# Editing a nanobody against FabZ

Target, the 3-hydroxyacyl-[acyl-carrier-protein] dehydratase FabZ from Actinomycetota: MTTHDPREFIPHRPPFLLVDTITELQPGVSGRGSYAVPHDLAILAGHFPDNPILPGVYQVEAIAQMGAAVVLSDERYAGSLPLFGGIDRARFRRVVRPGDVLELSIEMTSLSARAGKGQGRATVGGDLCADISLFFIIAPAGS

Starting binder, a 113-residue nanobody: QVQLVESGGGLVQPGRSLRLSCAASGYSISEWSMAWYRQAPGKQRELVASITISGRTRYADSVKGRFTISRDNGKNTVYLQMNSLKPEDTAVYYCNVLYSGYWGQGTQVTVSS

Predicted complex (target, then binder):
């Protein structure tokens, strides 16, 4: 099994890199990865004091970063930047805490030169935590 | 403070070669994908070549087979070898940390007989 460094594909970096490893990757099609929620993630001091919980929107972001890696690993989209176009649906089923390992998956349900849609999930220990439908806008980077 | 400094541009005749260098300071290029862009007068800046952390390269169709991007992480430097230069390659060439706002100041390449 070949794993990938997400930095190979996407420009996100700490503190806003929410994918530790990419464990499966089909360029332009689908991907799987993981994120171990750090105990010292700074926002957890405020969300919530003495009760740290990963905000649901961080699960959405982690899934979106997986989607960006799927798109940018495809040679057709080299030099493009997938930007959030919208969230069609987000459902959060379980609380995620520091020390949890999110297992992330996304599948592109449509992908054209200018836009894409993806279905993504986050699980911890096999239990569903988030189920997300995303829309991307694809624009040239650096122009 | 991140800095990218390009060098190696100049005036050359068609069919000749140039090698551009981009020296980085204030960060290590070993953790980033790097790119060369170019901008001709009156045109939008366009991606010429990129190289990933693992060394995978991509090229614009107009330069495939003629240009080669490479990196030397030990010298913190990215290169663009430009062979078989054409007048349409005339542009300011910019080094860039790919997908970021970190740009060099540019180096002029002019291909003219």
């Amino acid at each position: 099994m070949t794993t990938h460094d997400p930095r190979e594909f996407i420009p996100h970096r700490p503190p806003f890199l929410l994918v530790d490893t990419i464990t499966e990757l089909q360029p332009g099609v689908s991907g799987r990865g993981s994120y171990a929620v750090p105990h010292d993630l700074a926002i957890l001091a405020g969300h919530f004091p003495d009760n740290p919980i990963l905000p649901g929107v961080y699960q959405v972001e982690a899934i979106a970063q997986m989607g960006a890696a799927v798109v940018l690993s495809d040679e057709r989209y080299a030099g493009s930047l997938p930007l959030f176009g919208g969230i069609d649906r987000a459902r959060f089923r379980r609380v995620v805490r520091p020390g949890d390992v999110l297992e992330l998956s996304i599948e592109m349900t449509s992908l054209s030169a200018r836009a894409g849609k993806g279905q993504g999930r986050a699980t911890v220990g096999g239990d569903l935590c988030a189920d997300i439908s995303l829309f991307f806008i694809i624009a040239p980077a650096g122009s | 403070q991140v800095q990218l400094v390009e060098s190696g541009g100049g005036l050359v005749q068609p069919g000749r070669s140039l090698r551009l260098s981009c020296a980085a300071s204030g960060y290590s290029i070993s953790e980033w994908s790097m790119a060369w862009y170019r901008q001709a007068p009156g045109k939008q800046r366009e991606l010429v070549a990129s190289i990933t952390i693992s060394g995978r390269t991509r090229y614009a169709d107009s330069v495939k087979g003629r240009f080669t991007i490479s990196r030397d992480n030990g010298k913190n430097t990215v290169y663009l070898q430009m062979n078989s230069l054409k007048p349409e390659d005339t542009a300011v060439y910019y080094c860039n940390v790919l997908y970021s706002g970190y740009w060099g100041q540019g180096t002029q390449v002019t291909v003219s007989s």

The site comprised target helix residues R7, E8, F9, L72 and S73, strand residue L81, and loop residues P11, R13, E75, A78–S80, A141 and G142. Initially, the binder's CDR1 loop faced R7 and R13, CDR2 mainly E8, CDR3 the patch around P11, and the framework A141 and G142. Numbering is sequential along each chain, without an antibody scheme.

All structures and binding effects here were computed, not observed. Each round edited the parent sequence, the best design up to that point.

## The loops facing R7, E8 and P11

In round 1, applying W32D, I53Q and Y99V was predicted to lower binding sharply. In the parent, the binder's W32 lay against target R13, I53 against R7, and Y99 against P11, L72, G79 and A141. The variant had no reliable pose, so the loss of hydrophobic bulk across the three loops was only a possible cause.

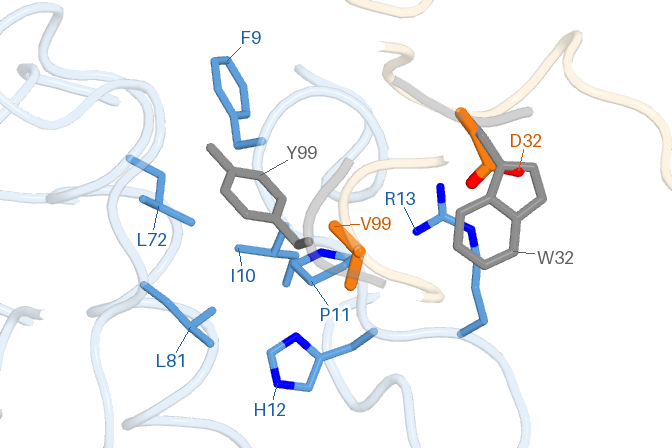
Y99V and W32D overlaid on the parent's pose near target P11, R13 and L72, with old side chains gray, new ones orange and target residues blue. Throughout, dashed lines are the polar contacts of just the one model drawn; the discussion ignores those that don't recur across predictions.

Round 2 brought E31S, S54G and R56E: predicted binding deteriorated greatly. The binder's E31 had formed a salt bridge with target R7, while S54 hydrogen-bonded to E8 and R56 paired with its charge. No dependable placement emerged, but the edits removed those side-chain partners and could have set an acid against E8.

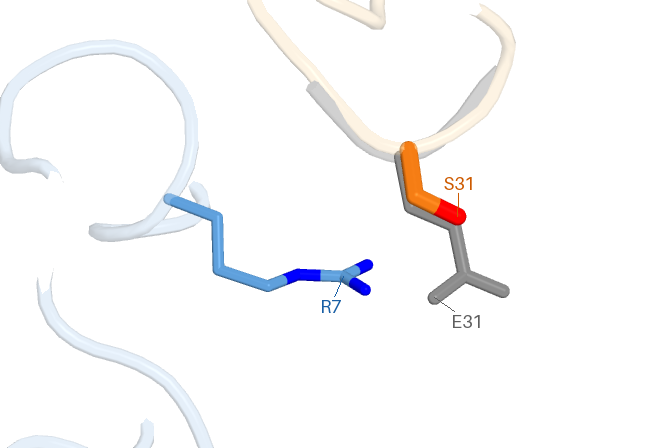
E31S beside target R7.

The short version for round 3, with W32R, S33N and Y99N: likely better binding. The binder's S33 had only grazed target R7 and E8, whereas N33 hydrogen-bonded to their backbone. N99 kept P11 and L72, gave up packing on G79 and A141, and bonded to the S80 backbone. R32 hardly reached R13, and framework Y37 moved its backbone bond from A141 to G79.

Asparagine's short amide suits exposed backbone, which may explain the gain, though no edit was tested alone. All three entered the parent sequence.

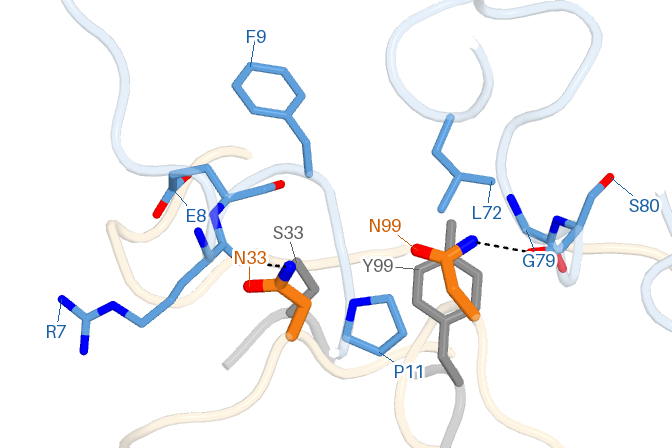
Y99N and S33N with target R7, E8, P11, L72 and S80.

In round 4's N33R, R58Y and N99Y variant, modelled binding was weaker than in the parent sequence. The binder's longer R33 bonded to the backbone of target L72 instead of R7 and E8. Y58 lost the salt bridge that R58 now made with E75. Y99 packed more widely and traded the S80 backbone bond for one to A78. Extra packing apparently did not repay the displaced polar contacts.

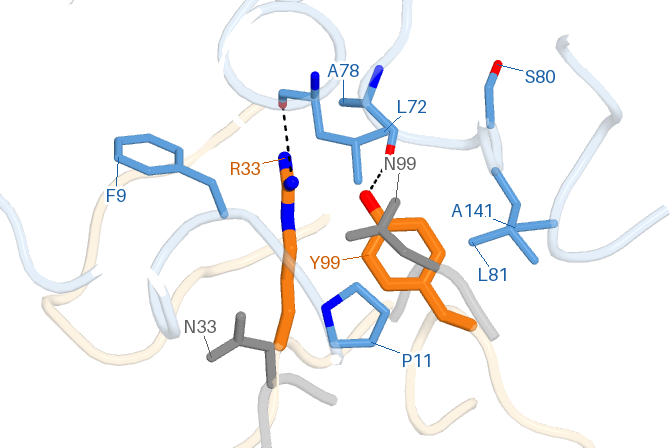
N99Y and N33R with target P11, L72, A78 and S80.

For round 5's N33A, I53F and N99Y, affinity was estimated to be far below the parent's. Alanine could not supply the binder's side-chain bonds from position 33 to target R7 and E8, and rings replaced I53 beside R7 and N99 beside S80. Without a credible pose, crowding remained a guess.

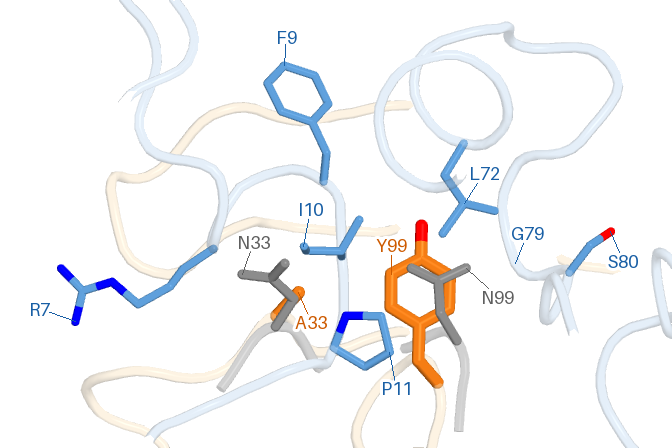
N99Y and N33A with target R7, P11 and S80.

Round 6 evaluated E31W, R32W and N99M, which hurt predicted binding badly. The binder lost the acid that paired with target R7 and the amide beside the S80 backbone, and its new position was uncertain. Restoring the original W32, which once lay against R13, did not rescue the combination.

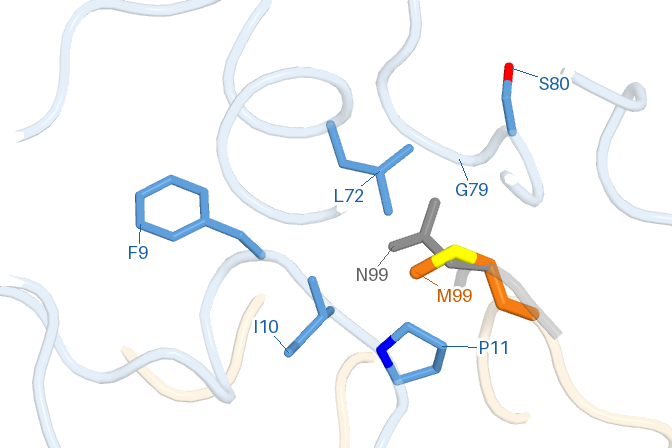
N99M near target P11, L72 and S80.

## The charged side chains R7, E8 and E75

With E31D, T52N and R58H applied in round 7, binding was expected to stay about flat. The binder's shorter D31 kept its backbone bond to target R13 but lost the R7 salt bridge. H58 kept A78 but lost E75. N52 bonded to E8's backbone in place of T52's hydrogen bond, and S54 lost its own backbone bond to E8.

New packing on E8 and L81 may have compensated, suggesting that neither salt bridge was indispensable. The parent sequence stayed.

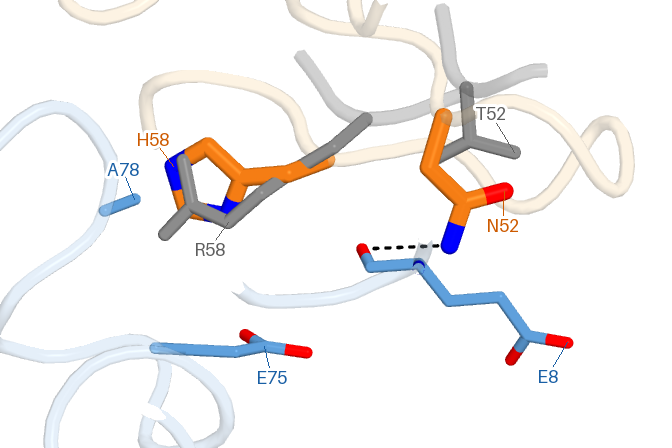
R58H and T52N with target E8, E75 and A78.

Round 8 combined E31D, S54V and N99H: computed binding fell below the parent's. The binder's D31 again missed target R7, and V54 merely rested against E8, where serine had hydrogen-bonded. H99 kept the S80 bond and added packing on G79 and L81. Since E31D had been tolerated in round 7, suspicion fell on the lost hydroxyl, although histidine could have contributed.

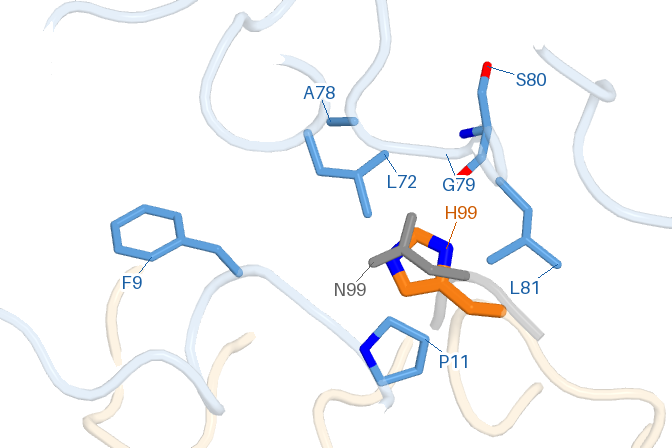
N99H with target P11, G79, S80 and L81.

For S54K, R56V and L98D in round 9, the forecast was much worse binding. The binder's K54 touched target D5 and E8, retaining the backbone bond to E8 but not serine's side-chain bond. V56 surrendered arginine's salt bridge and hydrogen bond to E8. D98 gained P11 packing and an R13 salt bridge, where leucine had made little contact. That new charge pair seemingly could not offset the looser hold on E8.

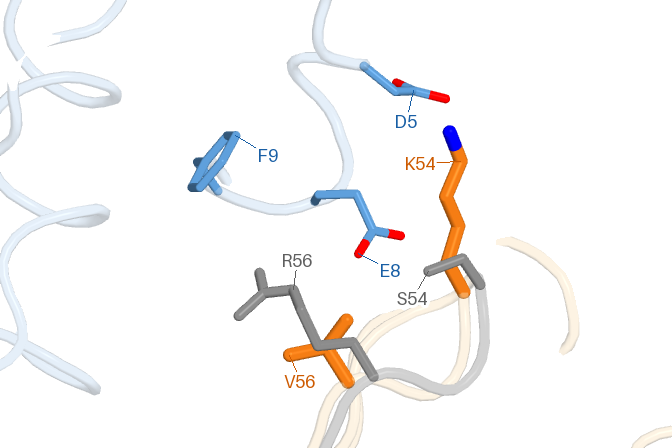
S54K and R56V with target D5, E8 and F9.

Round 10's N33F, R56K and R58Y variant was modelled as binding far more weakly than the parent sequence. The binder's N33 and R56 had bonded to the target's R7–E8 segment, and R58 to E75. Phenylalanine offers no side-chain hydrogen bonds, and lysine keeps arginine's charge without its geometry. With no trustworthy pose, these remained possible explanations.

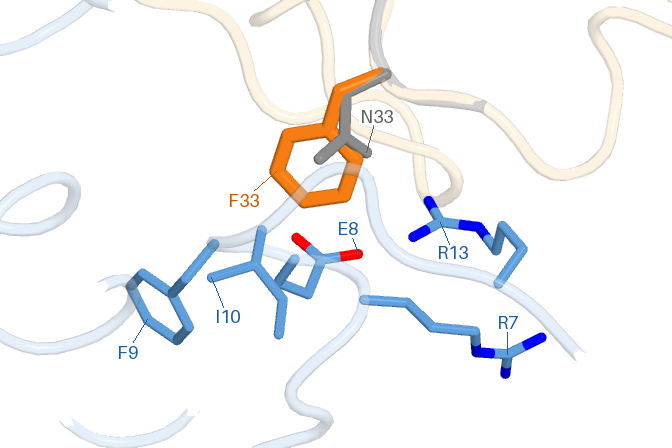
N33F overlaid on the parent's pose near target R7, E8 and R13.

In round 11, N33S, R56T and R58N gave an estimated affinity much lower than the parent's. The same binder positions now held small polar residues, and again no pose was convincing. Polarity alone seemed insufficient, perhaps because these side chains lacked the reach and charge to engage target E8 and E75.

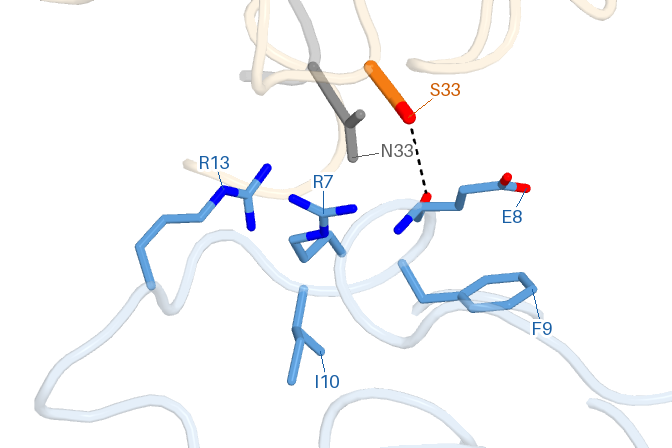
N33S near target R7, E8 and F9.

## The surfaces around E8 and A78

Round 12 tested I53L and L98M, which helped predicted binding. The binder's L53 lay against both target R7 and E8, where isoleucine had packed only against R7. M98 settled on A78, whereas leucine had just brushed P11 and G79. Framework W103 gained A141, while Y37 lost its G79 bond and R58 left A78.

Charged side chains have nonpolar stems, and leucine's different branching may have fitted them better, while flexible methionine found a small hydrophobic partner. The pair shared the credit and joined the parent sequence.

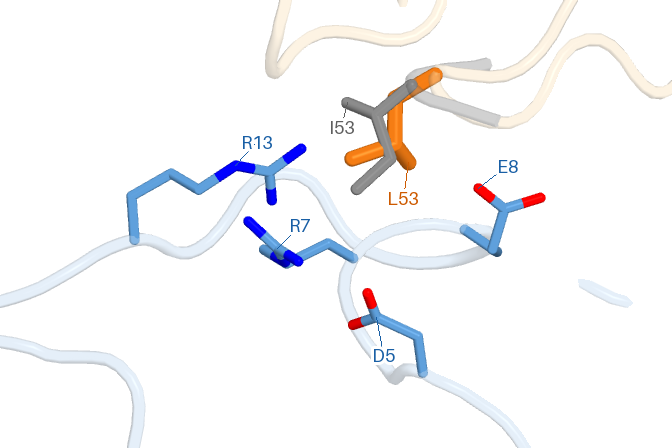
I53L with target D5, R7, E8 and R13.

When E31Y and S54L were applied in round 13, expected binding dropped steeply. The edits removed the binder's acid opposite target R7 and its hydroxyl at E8. The variant could not be placed reliably, but bulky, uncharged replacements plausibly suited these polar partners poorly.

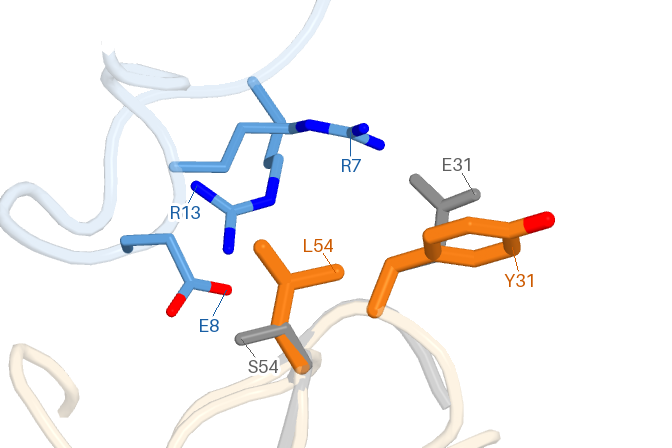
E31Y and S54L overlaid on the parent's pose near target R7, E8 and R13.

Round 14 introduced E31D, T52I and R58K: predicted binding declined against the parent sequence. The binder's D31 lost the target R7 salt bridge, K58 scarcely reached E75, and I52 touched E8 without threonine's hydrogen bond. L53 and S54 also lost their E8 contacts. Round 7 had tolerated D31 alongside a polar residue at 52, so the disruption around E8 seemed the likelier cause.

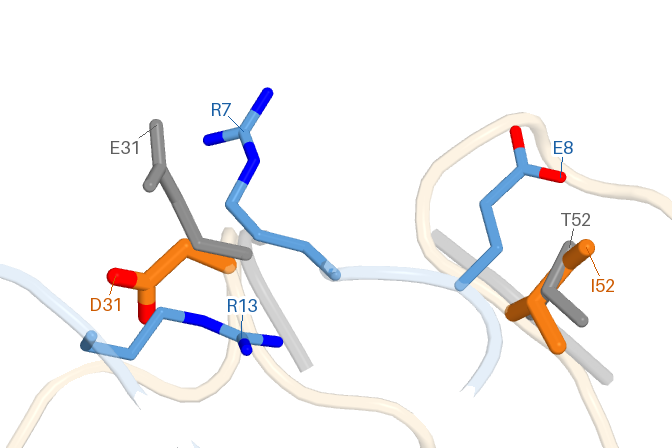
E31D and T52I with target R7, E8 and R13.

In brief, round 15's L53M and R58F meant much worse predicted binding. The binder's M53 kept target R7 but lost E8. F58 kept E75 and reached A78, as did framework L47, while M98 and N99 lost their A78 contacts and W103 lost A141. The ring may have displaced CDR3, but these modest shifts did not fully explain so large a drop.

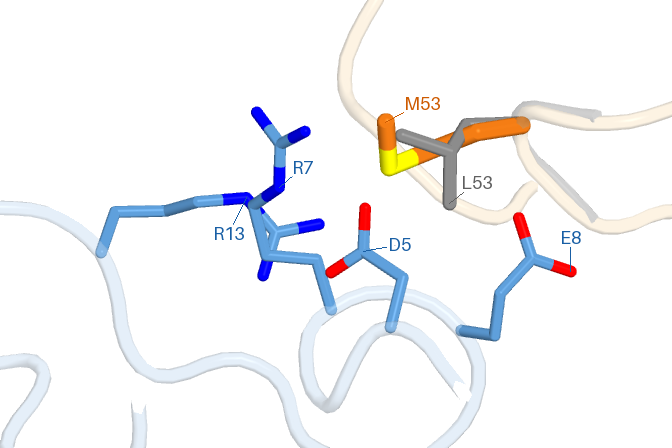
L53M with target D5, R7, E8 and R13.

## The backbone at R7–E8 and A78–S80

In round 16's N33Y and N99V variant, computed binding was far weaker than in the parent sequence. The binder's N33 had bonded to the backbone of target R7 and E8, and N99 by now to that of A78 and S80. Removing both amides left no reliable pose, consistent with an anchoring role, though their contributions could not be separated.

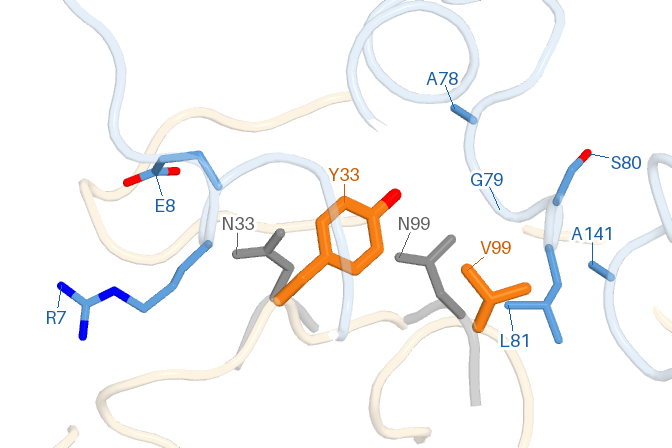
N99V and N33Y with target R7, E8, A78 and S80.

For S54R and N99Y in round 17, estimated affinity fell far below the parent's. The binder's R54 gained a salt bridge to target D5, but lost serine's bonds to E8 and approached the like-charged R7. Y99 spread over P11, L72 and G79–L81 without asparagine's backbone bonds. R58 gained backbone bonds to L72 and S73, while M98 left A78. Broader contact apparently could not replace the original hydrogen bonds.

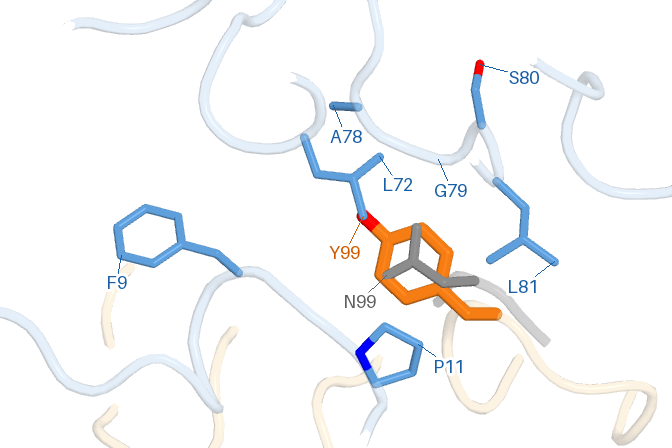
N99Y with target P11, L72 and A78–L81.

## The whole interface

The best design came from round 12 and carried W32R, S33N, I53L, L98M and Y99N. It was predicted to bind far better than the start, with moderate confidence in its modelled interface.

Final sequence: QVQLVESGGGLVQPGRSLRLSCAASGYSISERNMAWYRQAPGKQRELVASITLSGRTRYADSVKGRFTISRDNGKNTVYLQMNSLKPEDTAVYYCNVMNSGYWGQGTQVTVSS

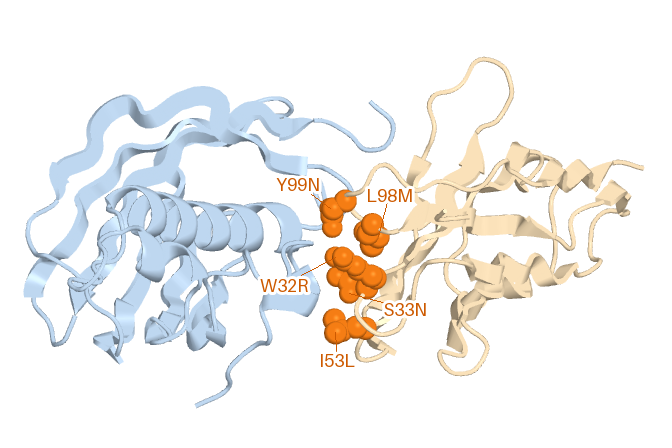
The final complex, with the target pale blue, the binder pale orange and side chains changed from the start as orange spheres.

The predictions favored a binder that surrounded target E8 with compact hydrogen-bonding side chains: serine at 54, and threonine or perhaps asparagine at 52. They favored asparagine at 33 for the R7–E8 backbone and at 99 for the A78 and S80 backbone. Leucine at 53 and methionine at 98 supplied packing against R7, E8 and A78, while framework Y37 and W103 covered the A141–G142 end.

An acid at 31 suited target R7 and R13, though its salt bridge seemed negotiable. Arginine was the safest choice at 58, beside E75, and at 56, where every replacement came in a much poorer variant, although R56 was not among the final contacts. R32 sat near the like-charged R13 and had no demonstrated benefit of its own.

Because edits always came in groups, these preferences remained inferences. The predictions argued against hydrophobic or long basic residues at 54, aromatic rings at 31, 33 or 58, and trading the asparagines' backbone hydrogen bonds for bulk.